# Mutating a minibinder against a family I36 peptidase inhibitor

The target was a peptidase inhibitor of family I36 from Streptosporangiaceae.

Target sequence: MKPISKISAAVVAGALSLGTMAATAEASSATPAKATGTAVVSAASAGYLSGSCRASRGNYGNLKAYYYTSGSKDYFNQFNWYLAGPGLRNKNNVYLRVREHLNGRADRTLWSWASGDNVRRGTGGYSARPGVGVPRRAKVHVDFSFIFDRSGSDPRCTGRTNSV

Starting binder sequence: SFDFSPSSDSEEGVARFLRRRREEKAKHPDDENGRRLRLSAKQRAFVDRNFEKIQEIAKKEGPFFFYYYDDDDERRRQ

The two are predicted to dock like this:
């Protein structure tokens, strides 16, 4: 099954900041709050987590993980990325893990997805159906890994988003 | 039902595990996310520690995905 063939491709990735690409996987949070009040009832999103990473030879990417709040949980249901840099072709790879921080222990993976060798350069996304539900009390981030399709060896980088 | 125990952390061992899981998932075409294929704690640890190998195998063999059964019964009670 190839979830990428499902819709909800992310038209959204445009907010890529090249400045954040120079940093180690840490990124500024755009909407760290778990819920956005009444407007959320008529709209889907409450916020997102974001991060970026830079590979060798100038390739880079970012990830935004969107969630909405319902009851005592947040549901991560859309993951958007932007992949770029010199020589980039269209058989890239994305690996996503929604992970919970546990005090004094290794993070716990709640959900993961690895793409096939078919992620195009530029903007893309994956829609999880149903969304990945996490308790609002849990401290959660998304770890991501990109493999960049180029001639020669394929650069790669791993990063993580801020937490919520 | 997915009860295959991983036998090694080699690329071949990881690929065998992923192939077995893909075969089992094909028996449930209405379960796009593989939620019926709950992973044990040992299987979850195996998948998590071998994520780089999984990404390499997915590059060659197509996508894989894992719904970690996280005891999320609260969704159904709320």
């Amino acid at each position: 099954m190839k979830p990428i063939s499902k819709i909800s491709a992310a038209v959204v990735a445009g907010a890529l900041s090249l400045g954040t690409m120079a940093a180690t996987a840490e990124a500024s949070s755009a909407t760290p709050a778990k819920a956005t009040g009444t407007a959320v009832v008529s709209a889907a999103s409450a916020g997102y987590l974001s991060g970026s990473c830079r590979a060798s030879r100038g390739n880079y990417g970012n990830l935004k993980a969107y969630y909405y709040t319902s009851g005592s949980k947040d549901y991560f249901n859309q993951f958007n990325w932007y992949l770029a840099g010199p020589g980039l072709r269209n058989k890239n790879n994305v690996y996503l893990r929604v992970r919970e921080h546990l005090n004094g222990r290794a993070d716990r993976t709640l959900w993961s997805w690895a793409s096939g060798d078919n992620v195009r350069r530029g903007t893309g996304g994956y829609s999880a159906r149903p969304g990945v539900g996490v308790p609002r009390r849990a401290k959660v981030h998304v770890d991501f890994s990109f493999i960049f399709d180029r001639s020669g060896s394929d650069p790669r980088c791993t990063g993580r988003t801020n937490s919520v | 039902s997915f009860d295959f125990s991983p036998s090694s952390d080699s690329e071949e061992g990881v690929a065998r595990f992923l192939r077995r899981r893909r075969e089992e998932k094909a028996k449930h075409p209405d379960d796009e996310n593989g939620r019926r294929l709950r992973l044990s704690a040992k299987q979850r640890a195996f998948v998590d520690r071998n994520f780089e190998k999984i990404q390499e195998i997915a590059k060659k063999e197509g996508p894989f995905f894992f719904y970690y059964y996280d005891d999320d019964d609260e969704r159904r009670r709320q």

All structures and outcomes described here were predicted by computation, and none was measured.

## D48->E

For binding to the target, D48->E was predicted to be highly detrimental. In the binder's second helix, D48 had formed salt bridges with target R97 and R99 and a hydrogen bond with T109. The mutant could not be placed reliably. Glutamate keeps the charge but adds a methylene, so reach probably mattered.

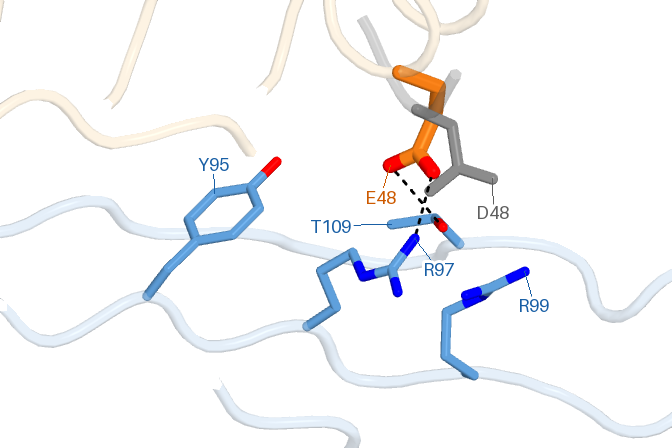
D48->E, with the old side chain gray, the new one orange, and target Y95, R97, R99 and T109 blue. In every panel, a dashed line is a polar contact in that particular model; some don't hold up in repeat predictions, and the text doesn't count them.

## A58->N

The model gave A58->N severely impaired binding. A58, in the second helix, had only grazed target residues A114 to D117, and the mutant had no dependable binding mode. There may have been too little room for asparagine.

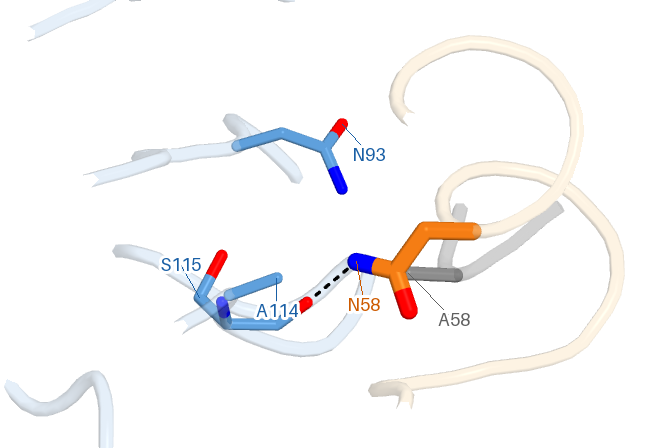
A58->N beside target N93, A114 and S115.

## E32->D

With E32->D, predicted affinity stayed about level with the parent sequence, the best design so far, which was retained. This binder loop position lost a glancing contact with target R129 and the pose shifted, suggesting that the contact had contributed little.

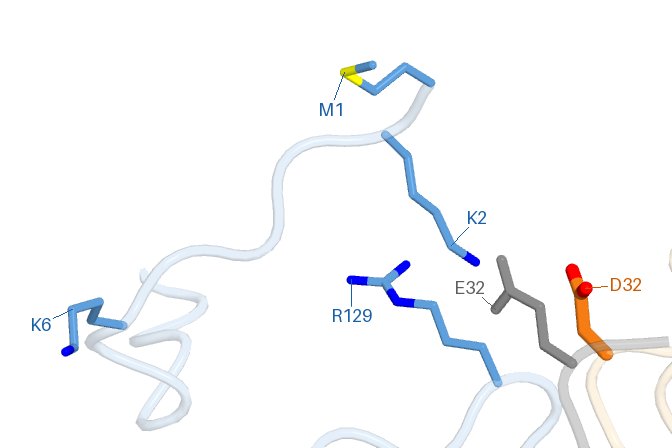
E32->D with target M1, K2, K6 and R129.

## K59->Y

K59->Y greatly weakened predicted affinity. From the second helix, K59 had hydrogen-bonded to target N93 and formed salt bridges with D117 and D154. The mutant yielded no convincing complex, plausibly because a neutral ring cannot balance two carboxylates.

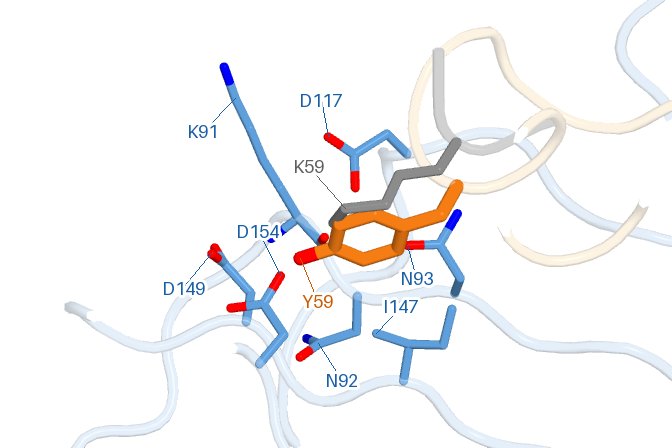
K59->Y, laid onto the parent's pose, near target N93, D117 and D154.

## F51->L

The F51->L mutant was predicted to perform far worse than the parent sequence. F51, in the second helix, had rested against target Y95 and R97; with leucine, the binder's placement was uncertain. Hydrophobicity alone seemed insufficient, perhaps because a flat ring better suits tyrosine and arginine surfaces.

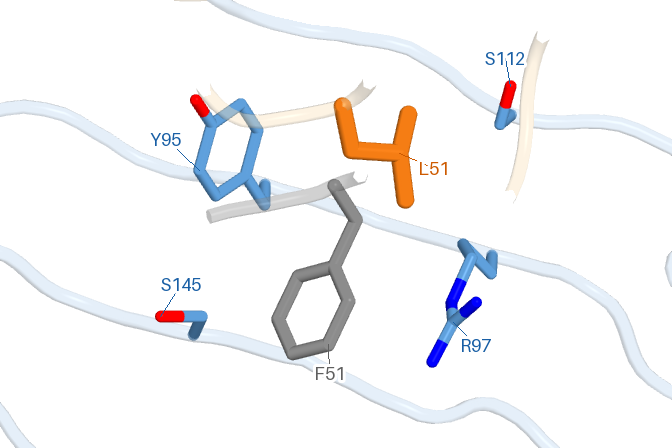
F51->L beside target Y95 and R97.

## F65->Y

F65->Y was detrimental to computed binding. On the binder's strand, F65 had packed against target W113. Tyrosine only brushed target S112 and Y126, and the pose shifted. The added hydroxyl may have kept the ring from sitting as before.

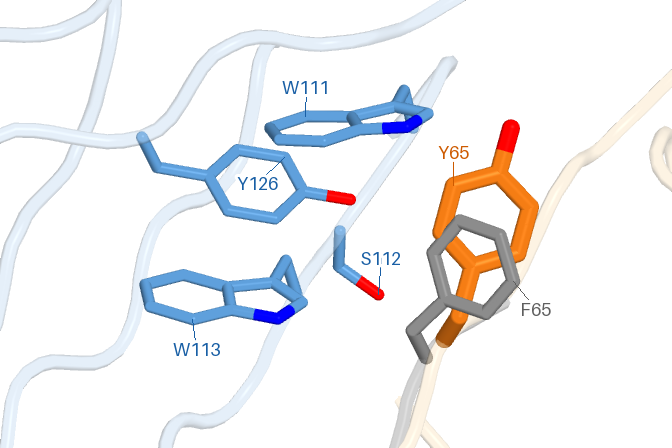
F65->Y with target W111, S112, W113 and Y126.

## K59->T

Modelled binding was badly impaired by K59->T, and no reliable pose emerged. Threonine can hydrogen-bond, but it is short and uncharged, so it probably could not replace lysine's links to target N93, D117 and D154.

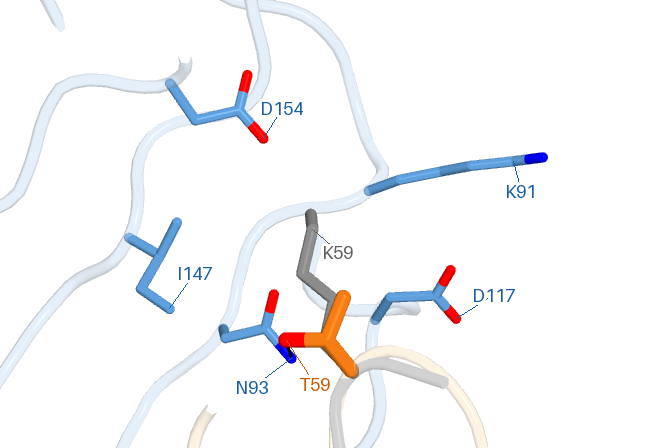
K59->T near target N93, D117 and D154.

## Y68->I

For the Y68->I mutant, predicted affinity fell steeply. Y68, in the loop after the binder's strand, had packed against target T109 and L110, paired with the L110 backbone and hydrogen-bonded to S112. The mutant's position was unresolved. Isoleucine lacks both ring and hydroxyl, and either loss could have mattered.

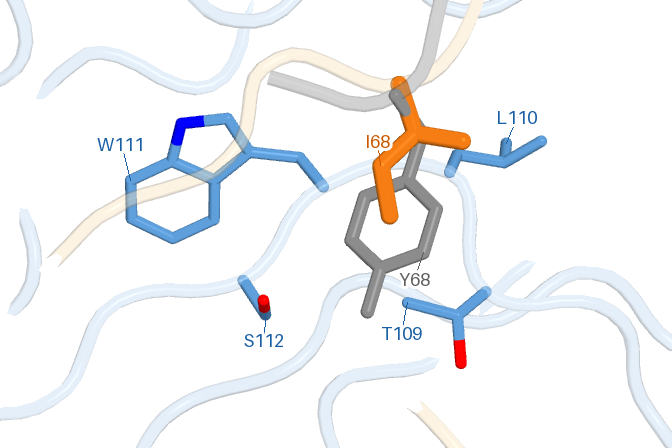
Y68->I alongside target T109, L110, W111 and S112.

## P63->Q

P63->Q weakened predicted affinity. P63 had lain against target S115, in the loop leading into the binder's strand, and the mutant could not be docked with confidence. Proline restricts the backbone, so it may have helped hold that connection in shape.

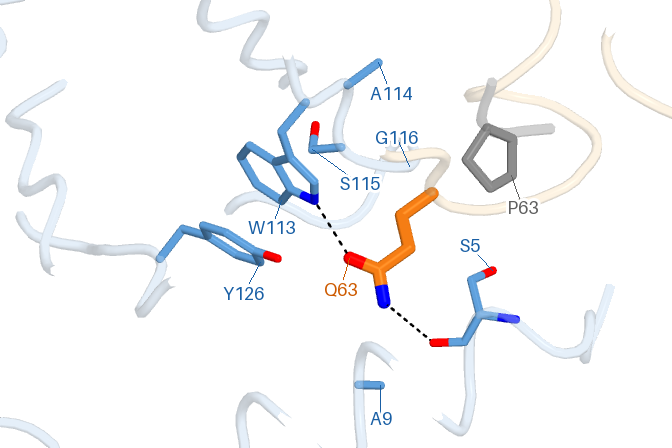
P63->Q near target W113, A114, S115 and G116.

## Q55->Y

In the model, Q55->Y performed far worse than the parent sequence. Q55, in the second helix, had packed against target Y95 and I147 and hydrogen-bonded to S145, including its backbone. No trustworthy pose was found for the mutant, whose rigid ring probably could not reproduce the amide's fit.

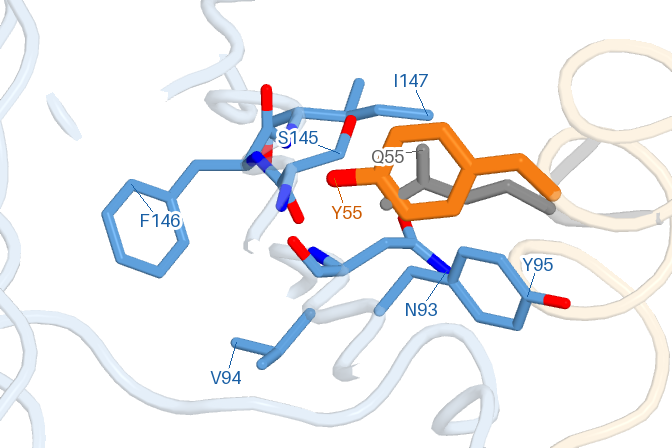
Q55->Y, laid onto the parent's pose, with target Y95, S145 and I147.

## K59->Q

K59->Q was strongly detrimental to predicted binding and left the binding mode undefined. Glutamine is fairly long and polar but cannot form salt bridges with target D117 and D154. With tyrosine and threonine also faring badly, the lost positive charge was the likeliest common cause.

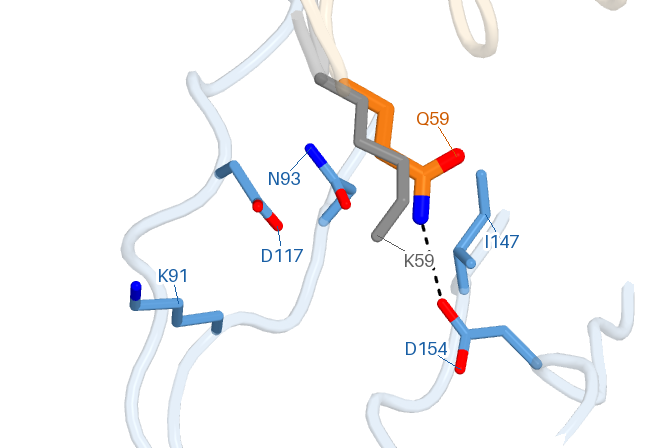
K59->Q with target N93, D117 and D154.

## E56->D

The model reported improved binding for E56->D, and this mutant became the parent sequence. Both acids formed a salt bridge from the second helix to target R156, although the pose shifted. The shorter side chain may have allowed a better seating, but the contact itself did not explain the gain.

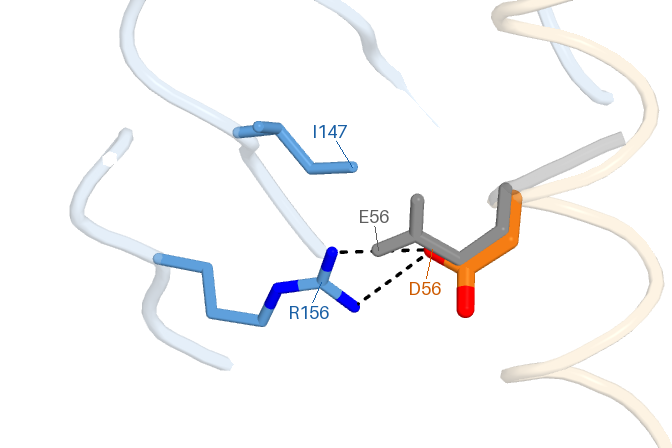
E56->D beside target I147 and R156.

## D48->F

With D48->F, predicted affinity fell far below that of the new parent sequence. The binder adopted a different pose, with F48 against target N80, G124 and G125 in place of aspartate's contacts with R97, R99 and T109. Together with D48->E, this suggested a need for both negative charge and short reach.

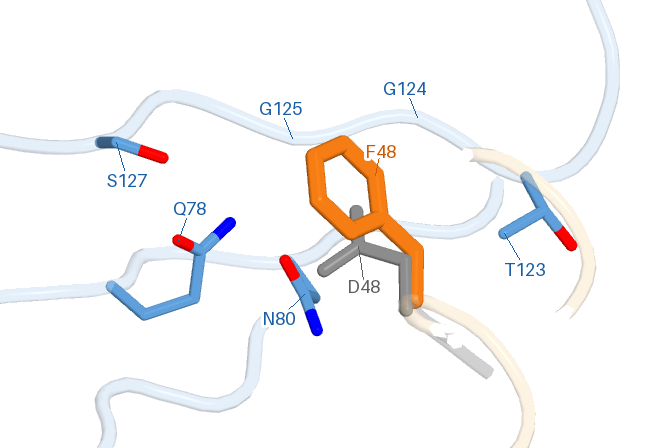
D48->F, with the old binder laid onto the new pose, near target N80, G124 and G125.

## F65->S

F65->S improved predicted affinity and joined E56->D in the parent sequence. F65 had been packing against target W111 and W113, which serine merely skimmed. However, binder Y67 now packed against target P130 and hydrogen-bonded to its backbone. Removing the ring may have let this neighbor settle in, which would also fit the poorer result with bulky tyrosine at position 65.

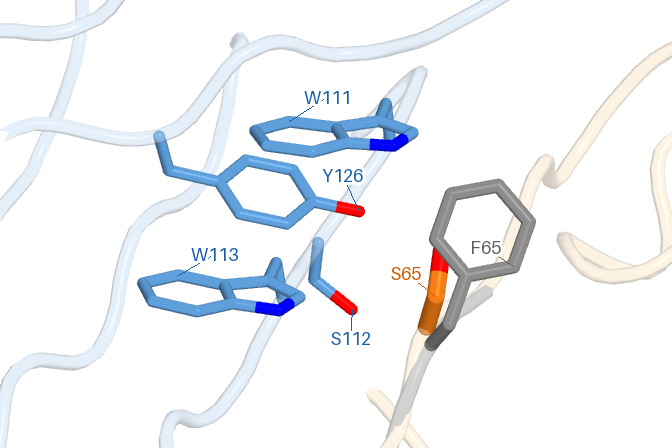
F65->S with target W111, S112, W113 and Y126.

## Q55->V

The Q55->V mutant was predicted to perform worse than the parent sequence. Valine still touched target Y95 but lost the I147 packing and the hydrogen bonds to S145. Further along the helix, binder D48 lost its salt bridges and F51 its contact with target R97. Glutamine's amide, absent from both valine and tyrosine, apparently helped position the helix.

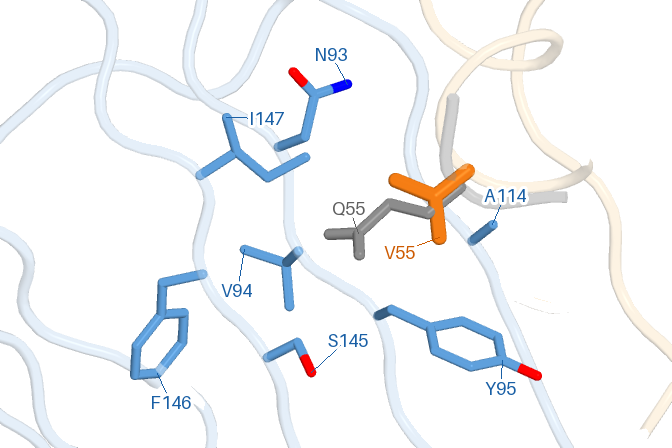
Q55->V beside target Y95, S145 and I147.

## A58->S

For computed binding, A58->S was very detrimental. Where alanine had made only light contact, serine hydrogen-bonded to the backbone of target S115, a gain that did not explain the outcome. As with asparagine, extra bulk or the cost of burying a polar group may have been responsible.

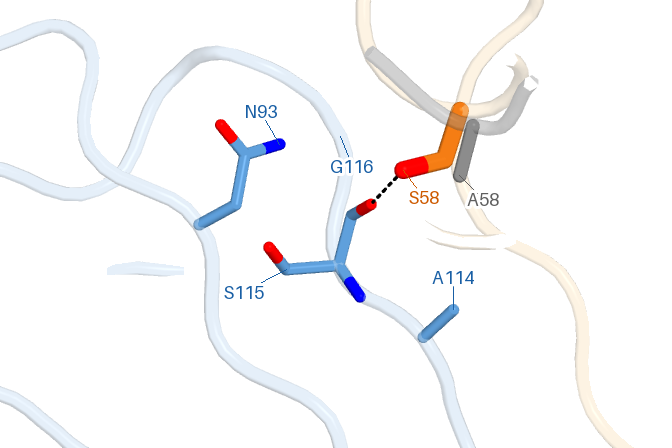
A58->S near target N93, A114, S115 and G116.

## F66->Y

Modelling showed greatly impaired binding for F66->Y. This strand residue kept its backbone hydrogen bond with target S112, but binder Y68 lost its hydrogen bond and packing there, and binder Y69 came away from target R108. Binder R44 also came close to the like-charged R108. The hydroxyl's cost therefore seemed indirect.

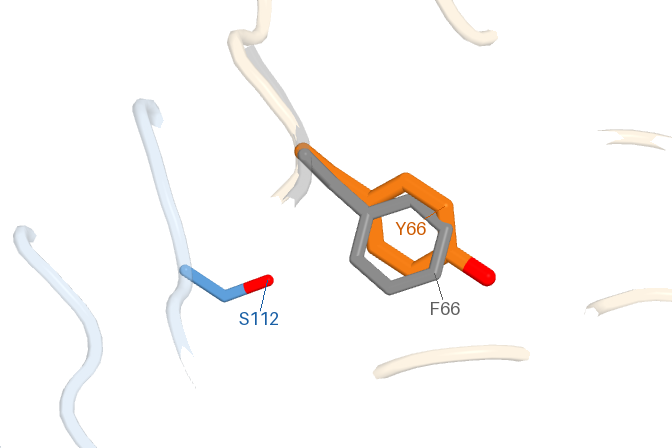
F66->Y beside target S112.

## What the target wants from a binder

The best design carried E56->D and F65->S and was predicted to rank far above the start, with a confidently modelled interface.

Final binder sequence: SFDFSPSSDSEEGVARFLRRRREEKAKHPDDENGRRLRLSAKQRAFVDRNFEKIQDIAKKEGPFSFYYYDDDDERRRQ

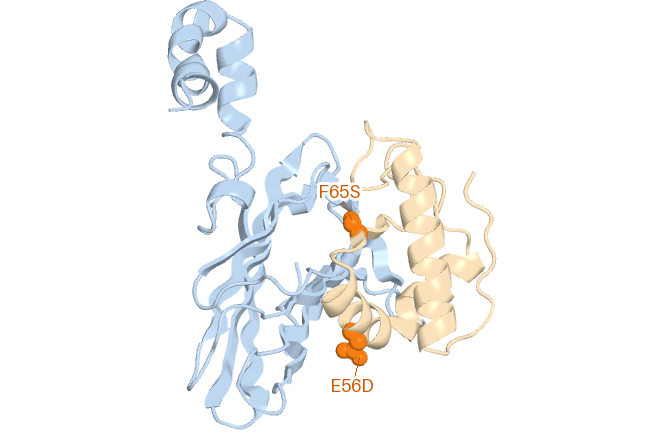
The final complex, with the target pale blue, the binder pale orange, and the side chains changed by E56->D and F65->S as orange spheres.

The predictions favored a binder whose second helix matched the target's charges closely: aspartate at 48 for target R97 and R99, aspartate at 56 for R156, and lysine at 59 for D117 and D154. On the same helix, they favored an aromatic ring at 51 against target Y95 and R97, glutamine at 55 to hydrogen-bond with S145, and a small, nonpolar alanine at 58.

The interface also relied on backbone pairing of binder F64, F66 and Y68 with target A114, S112 and L110. Here the predictions preferred proline at 63, phenylalanine at 66 and tyrosine at 68, with a small serine at 65 and binder Y67 against target P130.

They disfavored neutralizing binder K59, lengthening or neutralizing D48, replacing the Q55 amide, enlarging A58, trading the rings at 51 or 68 for aliphatic side chains, and placing tyrosine at 65 or 66. At several of these positions, even one extra methylene or hydroxyl carried a large predicted cost.